Nanobody substitutions against a Campylobacterota DUF3630 protein

The target was a DUF3630 domain-containing protein from Campylobacterota, possibly a single domain of the full protein.

Target sequence: MSLLIPVDSNRRHEALLTTLDATEYWAFIELNEGQIENCTFYKEKDDINAFIETLIVQNDQEYVWQFQQEDISVLVAPTQRSIDEIVEAFLFSELHELK

Starting nanobody: QVQLVETGGGLVQPGGSLRLSCTASGFTLPIKSERWVRQAPGKGLEWLSGIYVADSRTTYADSVKGRFTISRDNAKNTLYLQMNSLQPDDTAVYFCAAYTTRDGEDEGKIIYNIYWGQGTQVTVSS

The predicted pose of the binder on its target:
């Protein structure tokens, strides 16, 4: 299972969720059995040579059409900021679909 | 050793209120966040609300927003759920859950530990 998170840092413990326009790095998270198996940072989304299941965005106003055309699901994390917080919320089904 | 204990459940009439408590003890790692979750008879788990311990940010499921309020007394290591305007659909066993993290053995791997209380029954009935 994979998550894509736009973030402001390539350091796992410092990275915070950004809007799509403010993305500095793309955090690609691979989950296995409810754990982070791998967290890889990419400067460009197109450098990711793996299947992306879900994109996390900061709010409902994000423009995500191109991701939806790739059959990427989009979830909103309105209060979560760190990668750990986002993954926790994802595992508890707390995040909502983009409206 | 690690223990979460829920209290405050019971029988209440529709429209009534209850306040649940969950006291945490025995944790060797800091609790990062806590949740309230419920299970109605014959149904799966439903997440209701969460709180981040460090800054007290809160989240709510749409089904309970405006009726339920999560809070935490950090000095008592106790989580609360104030439930107002209760309806028969709110009948369930209510659980608290606490979340800790640690680094895994491999670089980039993160271990999430979740701890559950035993639950407290809430019954909303005329």
């Amino acid at each position: 299972m994979s998550l894509l998170i736009p973030v402001d840092s390539n350091r796992r413990h410092e990275a915070l969720l950004t809007t799509l326009d403010a993305t500095e790095y793309w955090a690609f998270i691979e989950l296995n059995e409810g754990q982070i198996e791998n967290c890889t940072f990419y400067k460009e989304k197109d450098d990711i040579n793996a299947f992306i299941e879900t994109l996390i965005v900061q709010n409902d106003q994000e423009y995500v059409w191109q991701f939806q055309q790739e059959d990427i699901s989009v979830l909103v994390a309105p209060t979560q900021r760190s990668i750990d917080e986002i993954v926790e919320a994802f595992l508890f089904s707390e995040l909502h679909e983009l409206k | 050793q690690v223990q979460l204990v829920e209290t405050g459940g019971g029988l209440v009439q529709p429209g009534g209120s209850l306040r649940l408590s969950c006291t945490a003890s025995g944790f060797t790692l800091p609790i990062k966040s806590e949740r309230w979750v419920r299970q109605a008879p014959g149904k799966g788990l439903e997440w209701l609300s969460g709180i981040y311990v460090a800054d007290s940010r809160t989240t709510y499921a749409d089904s309970v927003k405006g009726r339920f309020t999560i809070s935490r007394d950090n000095a008592k290591n106790t989580l609360y759920l104030q439930m107002n305007s209760l309806q028969p659909d709110d009948t369930a066993v209510y659980f608290c859950a606490a979340y800790t993290t640690r680094d895994g053995e491999d670089e980039g791997k993160i271990i999430y530990n979740i701890y559950w209380g035993q639950g407290t029954q809430v019954t909303v009935s005329s």

The site centred on a target helix carrying the acidic D84, E85 and E88 and the hydrophobic V87, L91 and F92. It also took in a target strand, Q35 to C39, and target loop residues including R12, T79, R81 and E94. Below, target residues are labelled as such and all others belong to the nanobody, with numbering sequential along each chain rather than by an antibody scheme.

All structures and binding effects described here were predicted, and none was measured. Each mutant was compared with the parent sequence, the best design up to that point.

Mutant 1. S33E in CDR1 was combined with Y99V in CDR3. S33 had hydrogen-bonded to target E88, and Y99 had rested against target E88 and F92. The mutant ranked far lower than the starting design and was dropped. No reliable binding pose emerged. A glutamate beside target E88 may have been repelled, but the two substitutions were not tested separately.

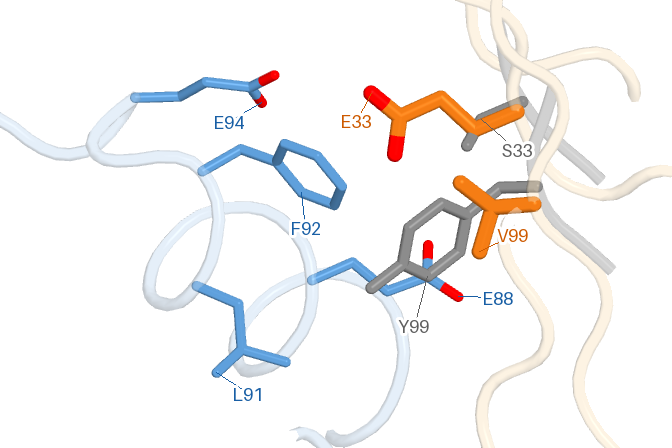
S33E and Y99V near target E88, F92 and E94, with old side chains gray, new ones orange and target residues blue. The close-ups each come from a single predicted structure, whose polar contacts are dashed; the text follows the consensus of the predictions, so the two can differ.

Mutant 2. Y112I replaced a CDR3 tyrosine that touched target I36, D84, V87 and E88, hydrogen-bonded to target D84, and made a backbone hydrogen bond to target Q35. It outperformed the start in silico and became the parent sequence. I112 kept the backbone bond and lay against target Q35 and I36. T101 gained a hydrogen bond to target D84 and G108 paired its backbone with target C39, while Y99 lost contact with target F92. The smaller side chain may have let CDR3 settle along the target strand.

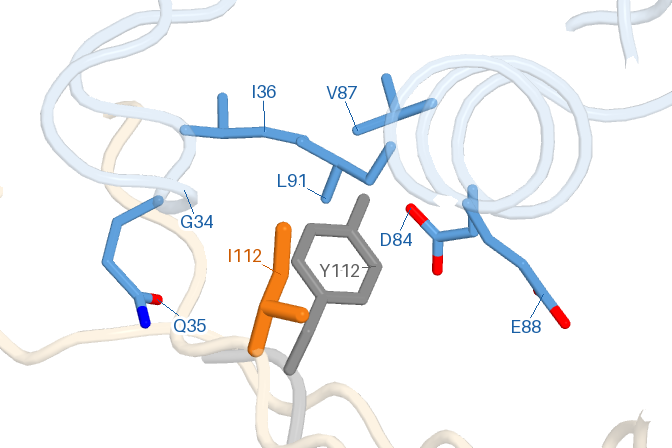
Y112I among target Q35, I36, D84, V87 and E88.

Mutant 3. Y52W in CDR2 was paired with G108N in CDR3. Y52 had hydrogen-bonded to target Q80 and leaned on target E85, and G108 had shared a backbone hydrogen bond with target C39. The pair ranked much worse and was not kept. The complex could not be modelled with confidence. The backbone pairing may have depended on glycine's flexibility, although either substitution could have contributed.

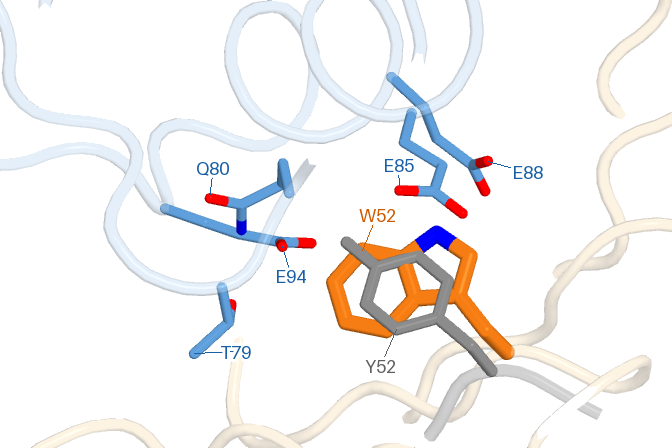
Y52W beside target Q80, E85 and E88.

Mutant 4. R57N changed a CDR2 arginine that formed a salt bridge with target E85, hydrogen-bonded to the backbone of target T79, and lay against target R81 despite their like charges. This was expected to reduce affinity greatly, so the parent sequence stood. No dependable pose was found. Asparagine, short and neutral, probably could not replace interactions that had outweighed the nearby repulsion.

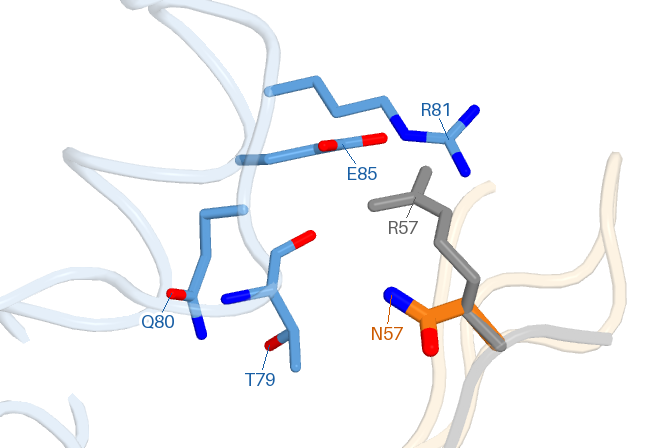
R57N overlaid on the parent pose, near target T79, R81 and E85.

Mutant 5. Y52W was made alone, replacing the tyrosine that contacted target Q80 and E85. It underperformed in silico and was set aside. W52 touched both residues but lacked the hydrogen bond to target Q80, a plausible cost of losing the hydroxyl. K32 gained a salt bridge to target D84, while T101 lost its bond there and V37 lost contact with target F92. The milder decline suggested that G108N had added to the damage in mutant 3.

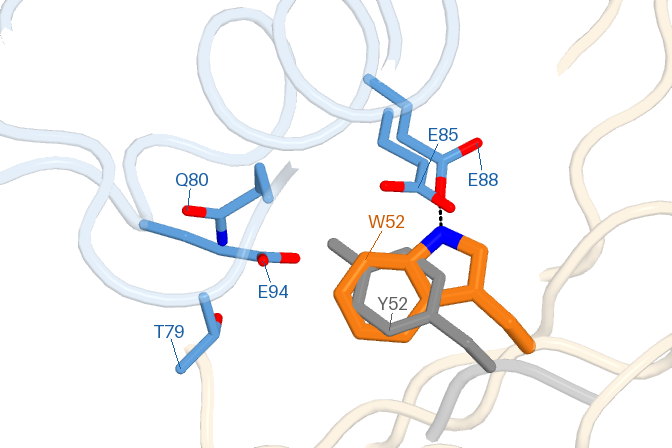
Y52W with target T79, Q80, E85 and E88.

Mutant 6. R35F altered a CDR1 arginine that formed salt bridges with target E88 and E94 and pressed against target F92. The mutant ranked far lower, and R35 stayed. Modelling gave no trustworthy complex. A phenyl ring might suit target F92, but it presumably left both carboxylates without a partner.

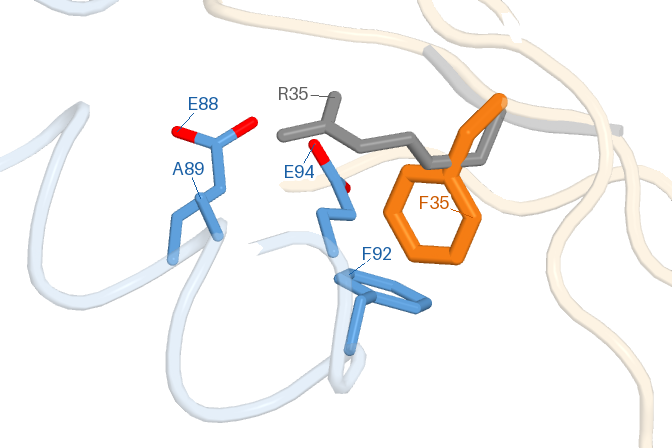
R35F overlaid on the parent pose, facing target E88, F92 and E94.

Mutant 7. R35S came with I114L in CDR3. R35 had bridged target E88 and E94, and both old residues had touched target F92. A large reduction in affinity was expected, and neither substitution was kept. The pose was unresolved. Loss of the salt bridges was the likelier cause, though I114L was not assessed alone.

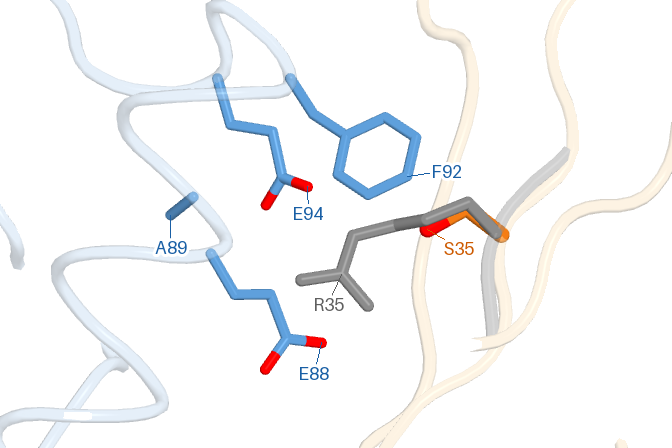
R35S placed on the parent pose, near target E88, F92 and E94.

Mutant 8. R35I put a branched hydrophobic residue where arginine had met target E88, F92 and E94. It underperformed severely in silico and was discarded. Again no convincing pose appeared. Together with R35F, this suggested that hydrophobic bulk could not stand in for polar bonding to the acids.

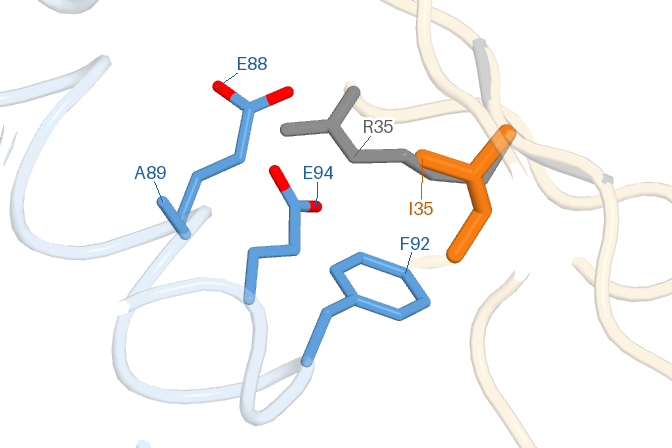
R35I superimposed on the parent pose, with target E88, F92 and E94.

Mutant 9. Y52W was combined with Y99V. Y52 had contacted target Q80 and E85, while Y99 by now rested only on target E88. The combination was expected to enhance affinity greatly and became the parent sequence. W52 lay against target E85 and E88, and V99 touched both target E88 and F92. The T101 bond to target D84 disappeared, as did the packing of V37 against target F92 and of R35 against target E94. Only Y99V distinguished this mutant from mutant 5, so valine made the difference when W52 was present, perhaps by allowing a closer fit to the target helix. Whether W52 helped in return remained unknown.

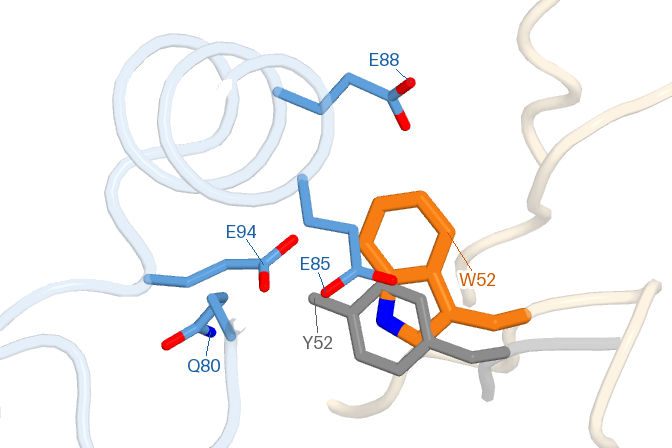
Y52W next to target Q80, E85 and E88.

Mutant 10. T59S removed a methyl group from a CDR2 residue that sat against target T79. The ranking was essentially unchanged, and T59 was retained. S59 only grazed target T79 and E94, and W52 exchanged its contact with target E88 for one with target Q80. The methyl group apparently contributed little.

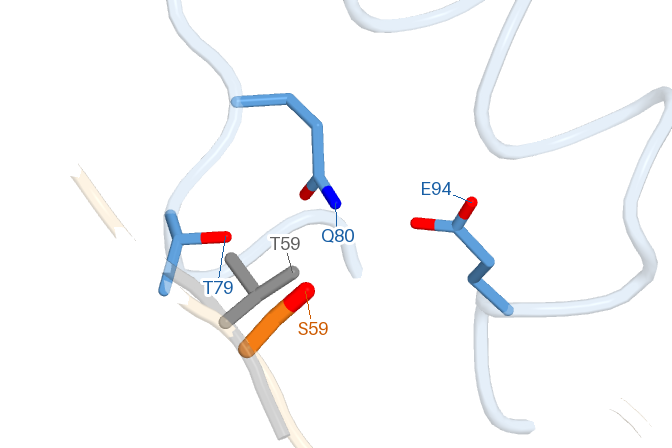
T59S near target T79, Q80 and E94.

Mutant 11. I110L changed a CDR3 residue that touched target R12 and I36 and paired its backbone with the latter. The mutant ranked higher and was carried forward as the parent sequence. L110 kept those interactions and also reached target D84. New hydrogen bonds linked D103 to target H13 and the E107 backbone to target R12, and G108 paired with target C39, although I112 lost contact with target I36. Branching farther from the backbone may have let leucine seat the loop more snugly.

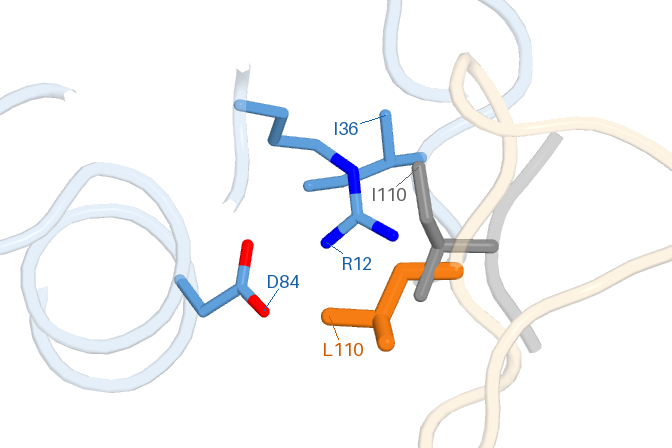
I110L among target R12, I36 and D84.

Mutant 12. R35Y replaced the arginine that still bridged target E88 and E94 and touched target F92. It ranked worse and was not adopted. Y35 retained contact with target F92 and hydrogen-bonded to target E88, but both salt bridges were gone. T59 replaced W47 as a hydrogen-bond partner of target E94, and D55 lost a salt bridge to target R81. The hydroxyl probably compensated only partly for the missing charge.

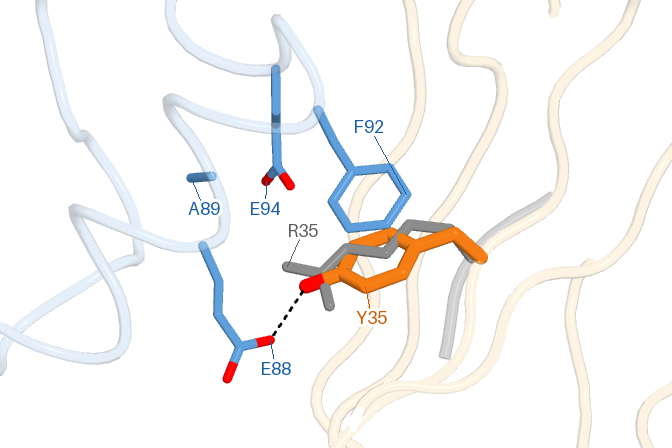
R35Y facing target E88, F92 and E94.

Mutant 13. S33K introduced lysine where serine had hydrogen-bonded to target E88. This ranked far lower, leaving the parent sequence in place. K33 did form salt bridges with target E88 and E94. However, A97 and V99 both lost contact with target F92, and W52 shifted from target E88 to target T79 and Q80. The long side chain seemed to disturb neighbouring packing while pairing with acids that R35 already served.

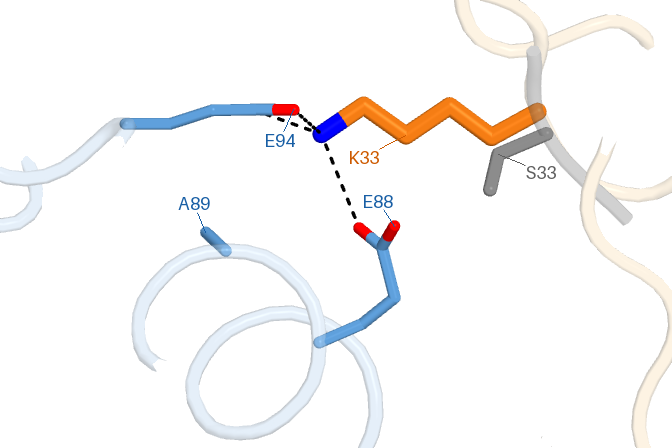
S33K beside target E88, A89 and E94.

Mutant 14. T58N altered a CDR2 residue that only brushed target T79. It ranked about level with the parent sequence, which was kept. N58 made no consistent contact with the target, as would fit a peripheral position.

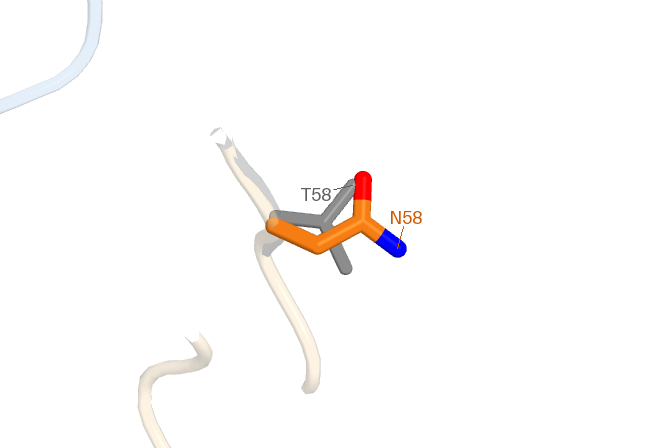
T58N, with no target residue close enough to be drawn.

Mutant 15. V99K exchanged the valine resting on target E88 and F92 for lysine. Affinity was expected to fall sharply, and V99 remained. The nanobody could not be placed reliably. Despite the nearby acid, a long charged side chain probably fitted poorly into the close packing around target F92.

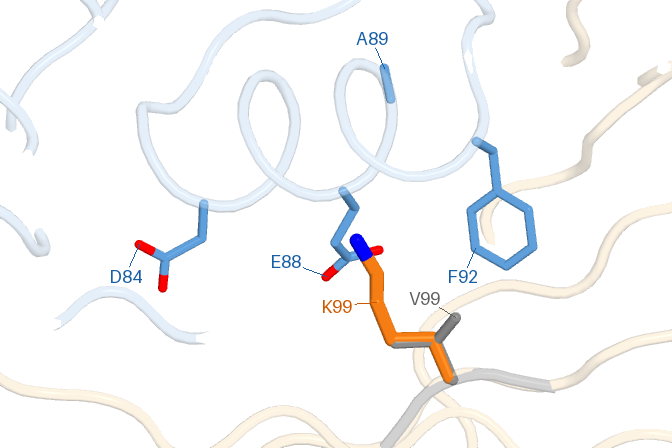
V99K overlaid on the parent pose, near target D84, E88 and F92.

Mutant 16. A97K and D103E were made together in CDR3. A97 had touched target F92, while D103 had formed a salt bridge with target R12 and a hydrogen bond with target H13. The mutant underperformed by a wide margin in silico and was dropped. Both new residues kept those contacts, which therefore did not explain the result. Farther off, D55 lost its salt bridge to target R81 and approached the like-charged target E85, and W52 moved from target E88 to target Q80. The interface may have shifted, but neither substitution could be singled out.

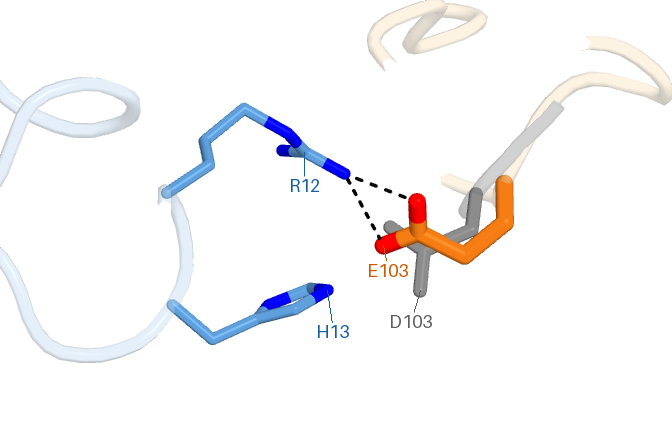
D103E beside target R12 and H13.

Mutant 17. I111L changed a CDR3 residue in marginal contact with target Q35. No appreciable change in affinity was expected, and I111 stayed. L111 likewise only skimmed target Q35, so side-chain shape seemed to matter little here.

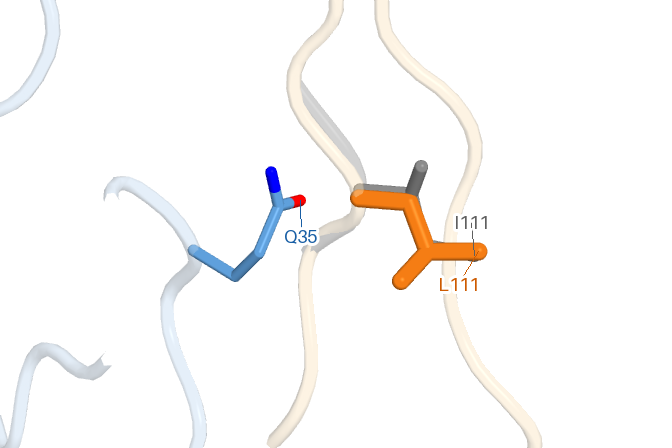
I111L near target Q35.

Mutant 18. R35N placed a short amide where arginine had engaged target E88, F92 and E94. It ranked far worse and was rejected. N35 still touched target F92 but bonded to neither acid, and D55 lost its salt bridge to target R81. New contacts from V37 to target F92 and from T59 to target E94 evidently did not compensate. Asparagine probably lacked both arginine's charge and tyrosine's reach.

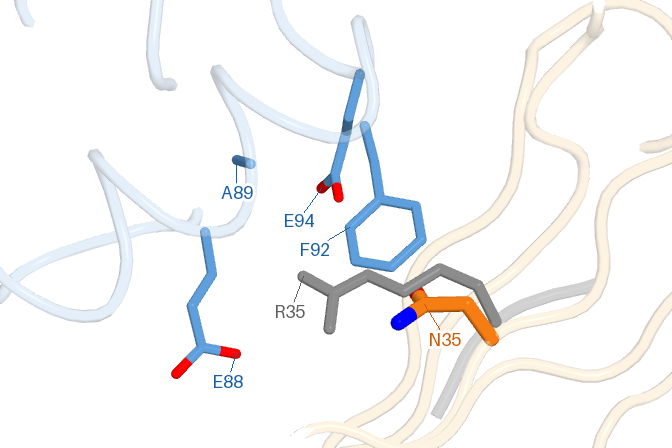
R35N with target E88, F92 and E94.

The best design overall was mutant 11, carrying Y52W, Y99V, I110L and Y112I. It ranked far better than the start, and its interface was predicted with confidence.

Final sequence: QVQLVETGGGLVQPGGSLRLSCTASGFTLPIKSERWVRQAPGKGLEWLSGIWVADSRTTYADSVKGRFTISRDNAKNTLYLQMNSLQPDDTAVYFCAAVTTRDGEDEGKLIINIYWGQGTQVTVSS

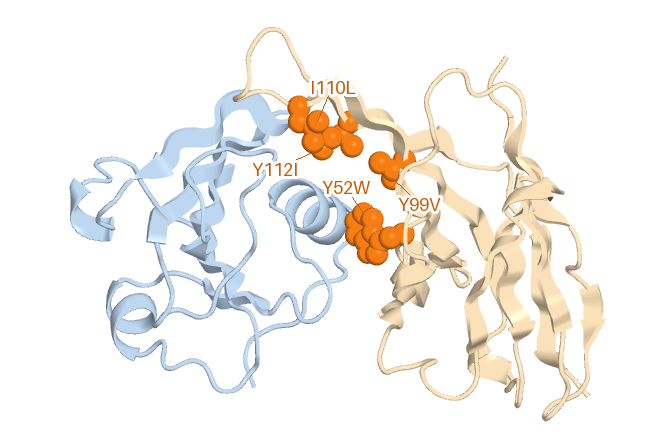
The final complex, with the target pale blue, the nanobody pale orange and side chains that differ from the start as orange spheres.

The predictions favored long, positively charged side chains at specific places opposite the target's acids: R35 for target E88 and E94, and R57 for target E85. Every replacement of either arginine ranked lower. Around target F92 they favored a hydrophobic cluster of compact A97 and V99 with I114 and W116, alongside W52 lying on target E85 and E88. Along the target strand they favored aliphatic L110 and I112, with backbone hydrogen bonds from those residues and G108. Positions 58, 59 and 111 tolerated the conservative changes tried.

The predictions argued against adding positive charge simply because the site was acidic. Lysine at 33 or 99 ranked far lower, as did the double mutants containing E33 or K97. They favored keeping a small hydrogen-bonding residue at 33 and small nonpolar residues at 97 and 99, leaving the two arginines to pair with the target's glutamates.